# Designing an antibody against a Bacteroides DUF4248 protein

How do you grip a surface where arginines, with long, flexible arms and positive tips, sit beside histidine, proline and leucine? A binder has to accommodate charge and greasy surface within a small space. That is our problem on this DUF4248 domain-containing protein from Bacteroides. Every structure and outcome here is computed, and none is a laboratory measurement.

Our target: MITTTEEPAFLIRSYGKGELAALYLPHLHPRSALASFNDWIGRFPGLGTALQQAGLAANARRYTPAQVKLIVGALGEP

Our starting antibody Fv: VH: QVQLVQSGAEVKKPGASVKVSCKASGYDFDDDYFHWVRQAPGQGLEWMGEIFPEDGTTNYNEKFKSRVTMTRDTSTSTVYMELSSLRSEDTAVYYCARDPLTTNSVLWGQGTTVTVSS VL: DIQMTQSPSSLSASVGDRVTITCRASQGIDSFLAWYQQKPGKAPKLLIYSASSLETGVPSRFSGSGSGTDFTFTISSLQPEDIATYYCQQRYSIPLTFGQGTKLEIK

Numbering runs sequentially along each chain. Each mutant is built from, and compared with, the incumbent, our best design so far.

## 1. Heavy-chain D30E

We begin in CDR-H1, where D30 rests against target R61 and forms a salt bridge with it. With glutamate here, the mutant ranks about the same. The packing survives without the bridge, so that particular charge pair seems dispensable. We keep D30.

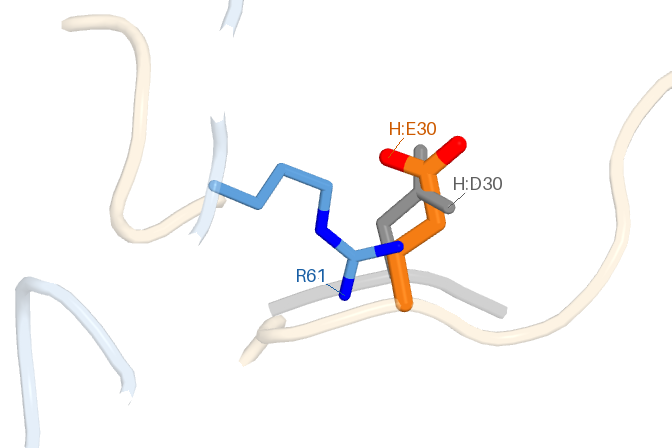
Heavy-chain D30E beside target R61, with the old side chain gray, the new one orange and target residues blue. Here and below, any dashes link polar atoms that lie close in one sampled model; the text follows the consensus of the predictions, so the two can differ.

## 2. Heavy-chain F52K and light-chain I94H

Heavy-chain F52 has no lasting target contact, while light-chain I94 grazes target H29. The double mutant outperforms in silico and becomes the incumbent.

K52 also lacks lasting contact, but H94 packs against H29. Light-chain R91 now leans on target R31, while heavy-chain D31 loses its salt bridge to target R61 and heavy-chain N104 its hydrogen bond to R31. The histidine pairing may help, but we cannot credit either mutation alone.

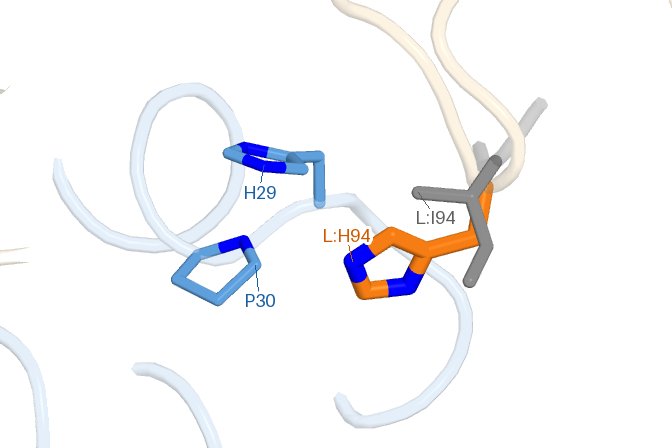
Light-chain I94H with target H29 and P30.

## 3. Light-chain S93Y

Next door in CDR-L3, S93 brushes target H27 and H29. Tyrosine ranks far worse, and the antibody cannot be placed reliably. Perhaps the ring is too bulky here.

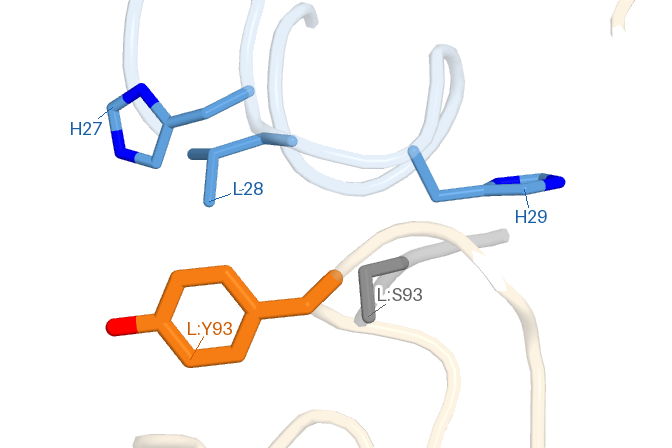
Light-chain S93Y with target H27, L28 and H29.

## 4. Heavy-chain D31E

In the incumbent, D31 of CDR-H1 only just reaches target R61. The glutamate mutant is expected to be a stronger binder, and we carry it forward. E31 lies against target G16 and hydrogen-bonds to the backbone of G18. The extra methylene probably lets the carboxylate reach the start of that helix, where backbone NH groups tend to be available.

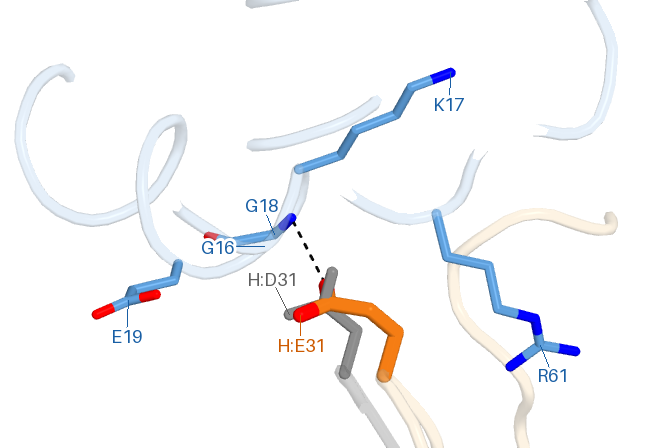
Heavy-chain D31E with target G16 through E19 and R61.

## 5. Heavy-chain E50P

E50, in CDR-H2, hydrogen-bonds to target H29. With proline, the mutant underperforms badly in silico.

P50 makes no stable contact. Heavy-chain D99 picks up a bond to H29, but heavy-chain E31 trades target G16 and G18 for R61, among other shifts. Proline removes the carboxylate and constrains the backbone, and either could be responsible.

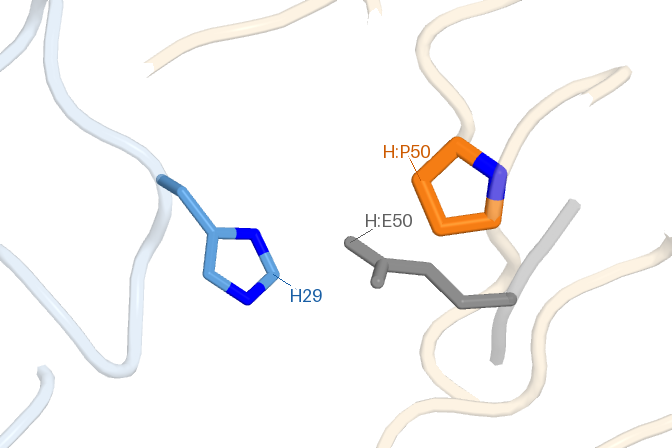
Heavy-chain E50P with target H29.

## 6. Heavy-chain P100N

Now to CDR-H3, where the backbone of P100 hydrogen-bonds to target R31. Asparagine ranks worse. The bond persists, so contacts don't explain this; proline's rigidity may help shape the loop.

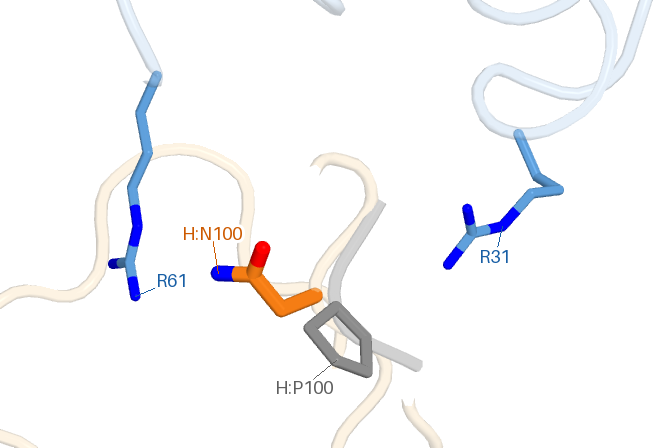
Heavy-chain P100N with target R31 and R61.

## 7. Light-chain Y92D

Y92 covers target L28 and makes a backbone-to-backbone hydrogen bond with H29. We get a mutant expected to be a weaker binder. Aspartate retains the bond but loses the packing, presumably because a short, charged group is a poor partner for leucine.

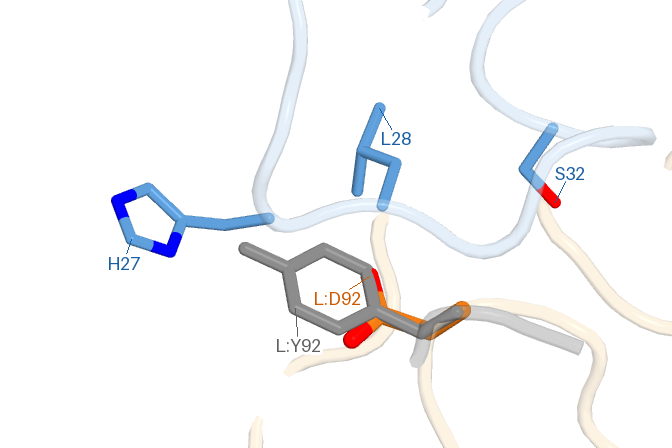
Light-chain Y92D with target H27, L28 and S32.

## 8. Heavy-chain L101P

L101, in CDR-H3, nestles against target P30 and R31. Proline underperforms in silico. It touches target L34 instead, which apparently does not replace leucine's fit against the original pair.

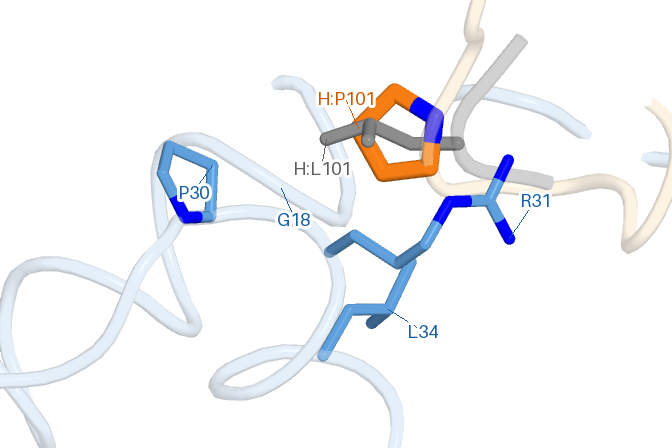
Heavy-chain L101P with target G18, P30, R31 and L34.

## 9. Heavy-chain T103N

T103 offers target R31 another backbone hydrogen bond. The asparagine mutant ranks worse. That bond remains, while light-chain F32 loses touch with target L28. The effect may be indirect, through loop shape.

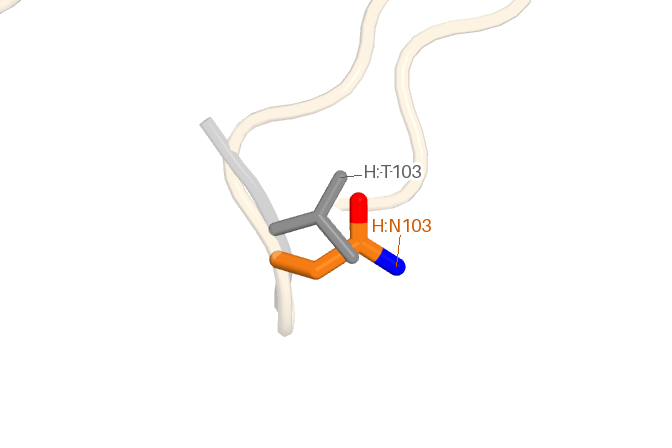
Heavy-chain T103N, with no target residue near enough to draw.

## 10. Heavy-chain L101D and light-chain L96E

Two leucines become acids: heavy-chain L101, against target P30 and R31, and light-chain L96, against target H29. This mutant is expected to be a much weaker binder, and no dependable binding geometry emerges. Burying carboxylates is probably costly even near arginine, though we cannot apportion the blame.

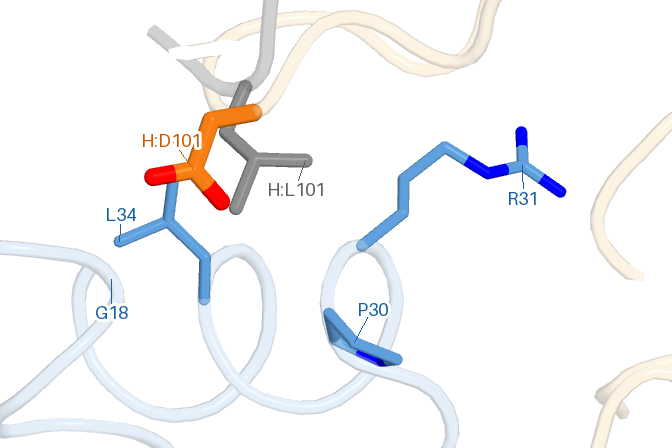
Heavy-chain L101D with target G18, P30, R31 and L34.

## 11. Heavy-chain N104S

N104, in CDR-H3, now only skims target R31. Serine underperforms in silico. Its contact is equally faint, leaving no clear explanation.

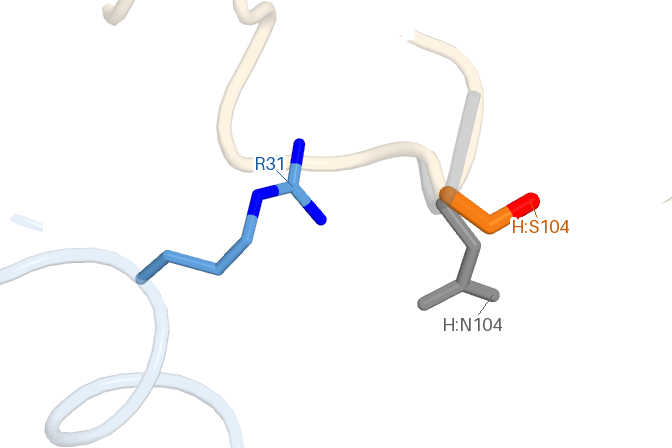
Heavy-chain N104S with target R31.

## 12. Light-chain R91V

R91, in CDR-L3, holds its positive charge near target R31 while its backbone hydrogen-bonds to target S32. Valine ranks better and gives us a new incumbent.

V91 keeps that bond and packs against R31, so relief of charge repulsion is the likely reason. Elsewhere, heavy-chain P100 switches its backbone bond from R31 to target R61, and light-chain F32 leaves target L28. Heavy-chain E31 gains a bond to the backbone of target E19, although this brings two acids close together.

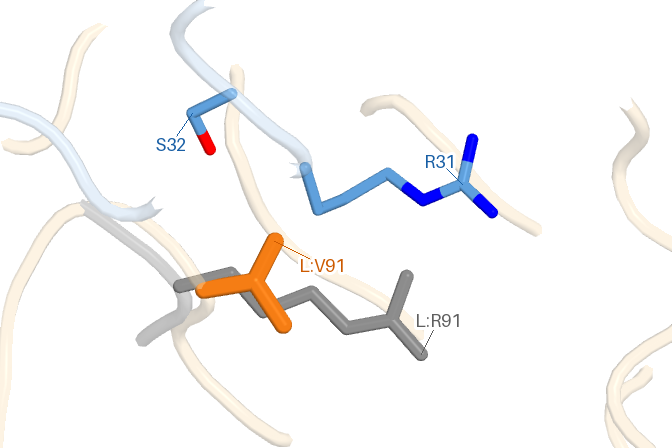
Light-chain R91V with target R31 and S32.

## 13. Heavy-chain L101H

L101 still sits against target P30 and R31, and its backbone now also bonds to R31. With histidine, the mutant ranks far worse and has no trustworthy placement on the target. A flat, polar ring may fit poorly where a branched hydrocarbon sat.

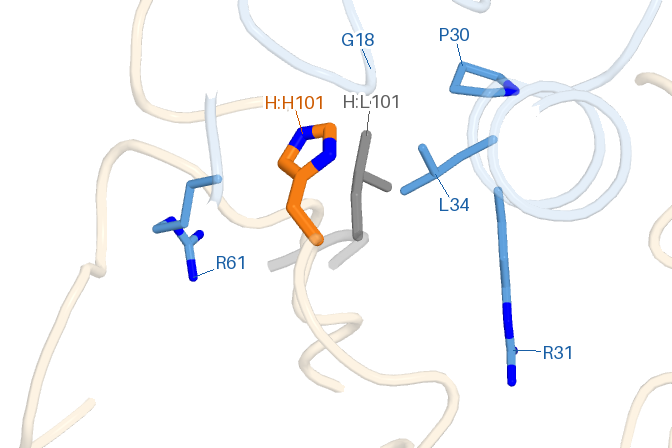
Heavy-chain L101H with target G18, P30, R31, L34 and R61.

## 14. Heavy-chain L101F

Phenylalanine offers a nonpolar ring in place of that same leucine against target P30 and R31. It underperforms in silico by a wide margin.

F101 contacts target L34 instead, as proline did. Heavy-chain P100 regains its bond to R31, but heavy-chain D30 loses its hold on target R61 and R62. Taken together, the substitutions suggest that this spot needs leucine's shape as well as its hydrophobicity.

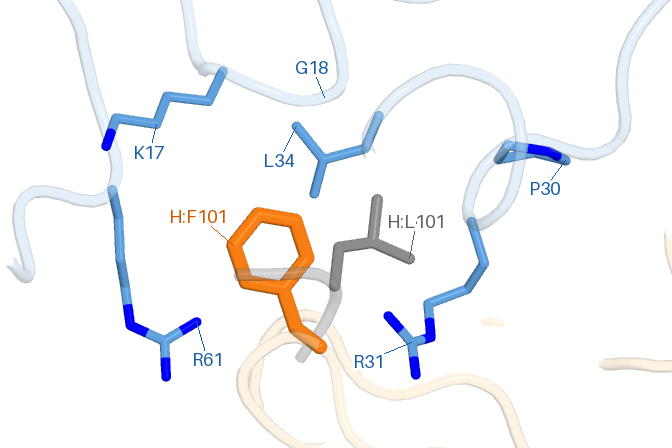
Heavy-chain L101F with target K17, G18, P30, R31, L34 and R61.

## 15. Heavy-chain Y33W

Y33, in CDR-H1, lies against target P30. Tryptophan leaves the ranking essentially unchanged. It makes the same contact, suggesting that either ring serves. Y33 stays.

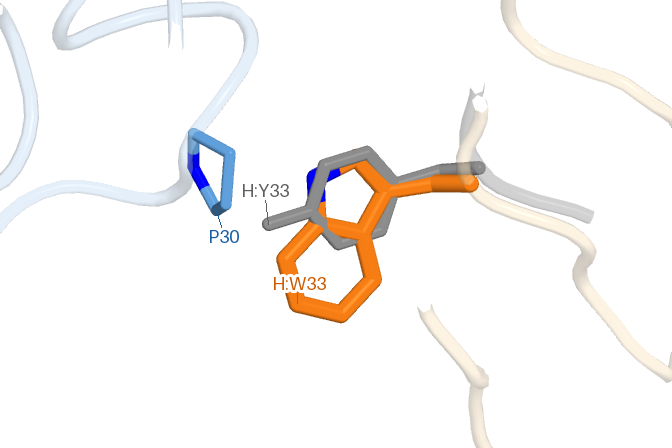
Heavy-chain Y33W with target P30.

## What this target asks of a binder

Our best design is mutant 12, carrying heavy-chain D31E and F52K with light-chain R91V and I94H. It ranks far better than the start, and its predicted interface is moderately confident.

Its sequence: VH: QVQLVQSGAEVKKPGASVKVSCKASGYDFDEDYFHWVRQAPGQGLEWMGEIKPEDGTTNYNEKFKSRVTMTRDTSTSTVYMELSSLRSEDTAVYYCARDPLTTNSVLWGQGTTVTVSS VL: DIQMTQSPSSLSASVGDRVTITCRASQGIDSFLAWYQQKPGKAPKLLIYSASSLETGVPSRFSGSGSGTDFTFTISSLQPEDIATYYCQQVYSHPLTFGQGTKLEIK

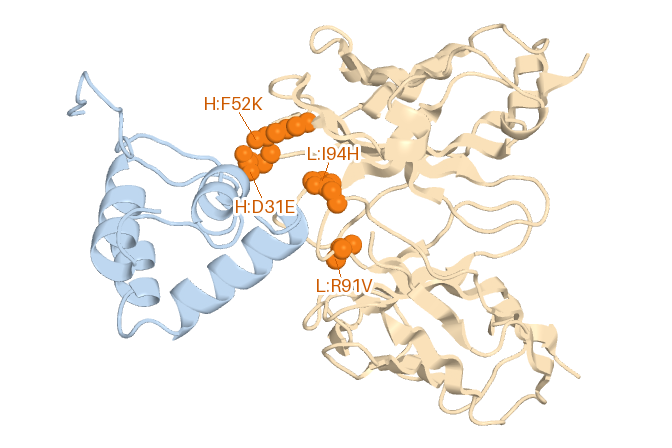
The final complex, with the target pale blue, the binder pale orange and side chains that differ from the start as orange spheres.

The predictions favor close packing around target L28 through S32. Keep an aromatic at light-chain 92 for L28, another at heavy-chain 33 for P30, and leucine at heavy-chain 101 for P30 and R31. Target H29 is held by heavy-chain E50 and light-chain H94 and L96. Beside target R31, heavy-chain D99 supplies a salt bridge, while light-chain 91 does better with a small hydrophobe than with arginine.

Elsewhere, the models favor glutamate at heavy-chain 31 to reach the backbone of target G18 and E19. They also pair heavy-chain D32 with target R61, and heavy-chain D30 and E54 with target R62, though those final pairings are not tested in isolation.

The predictions argue against bulk at light-chain 93, proline at heavy-chain 50, and acids in place of the packing residues. They also favor retaining heavy-chain P100, T103 and N104, whose contacts alone do not explain their value.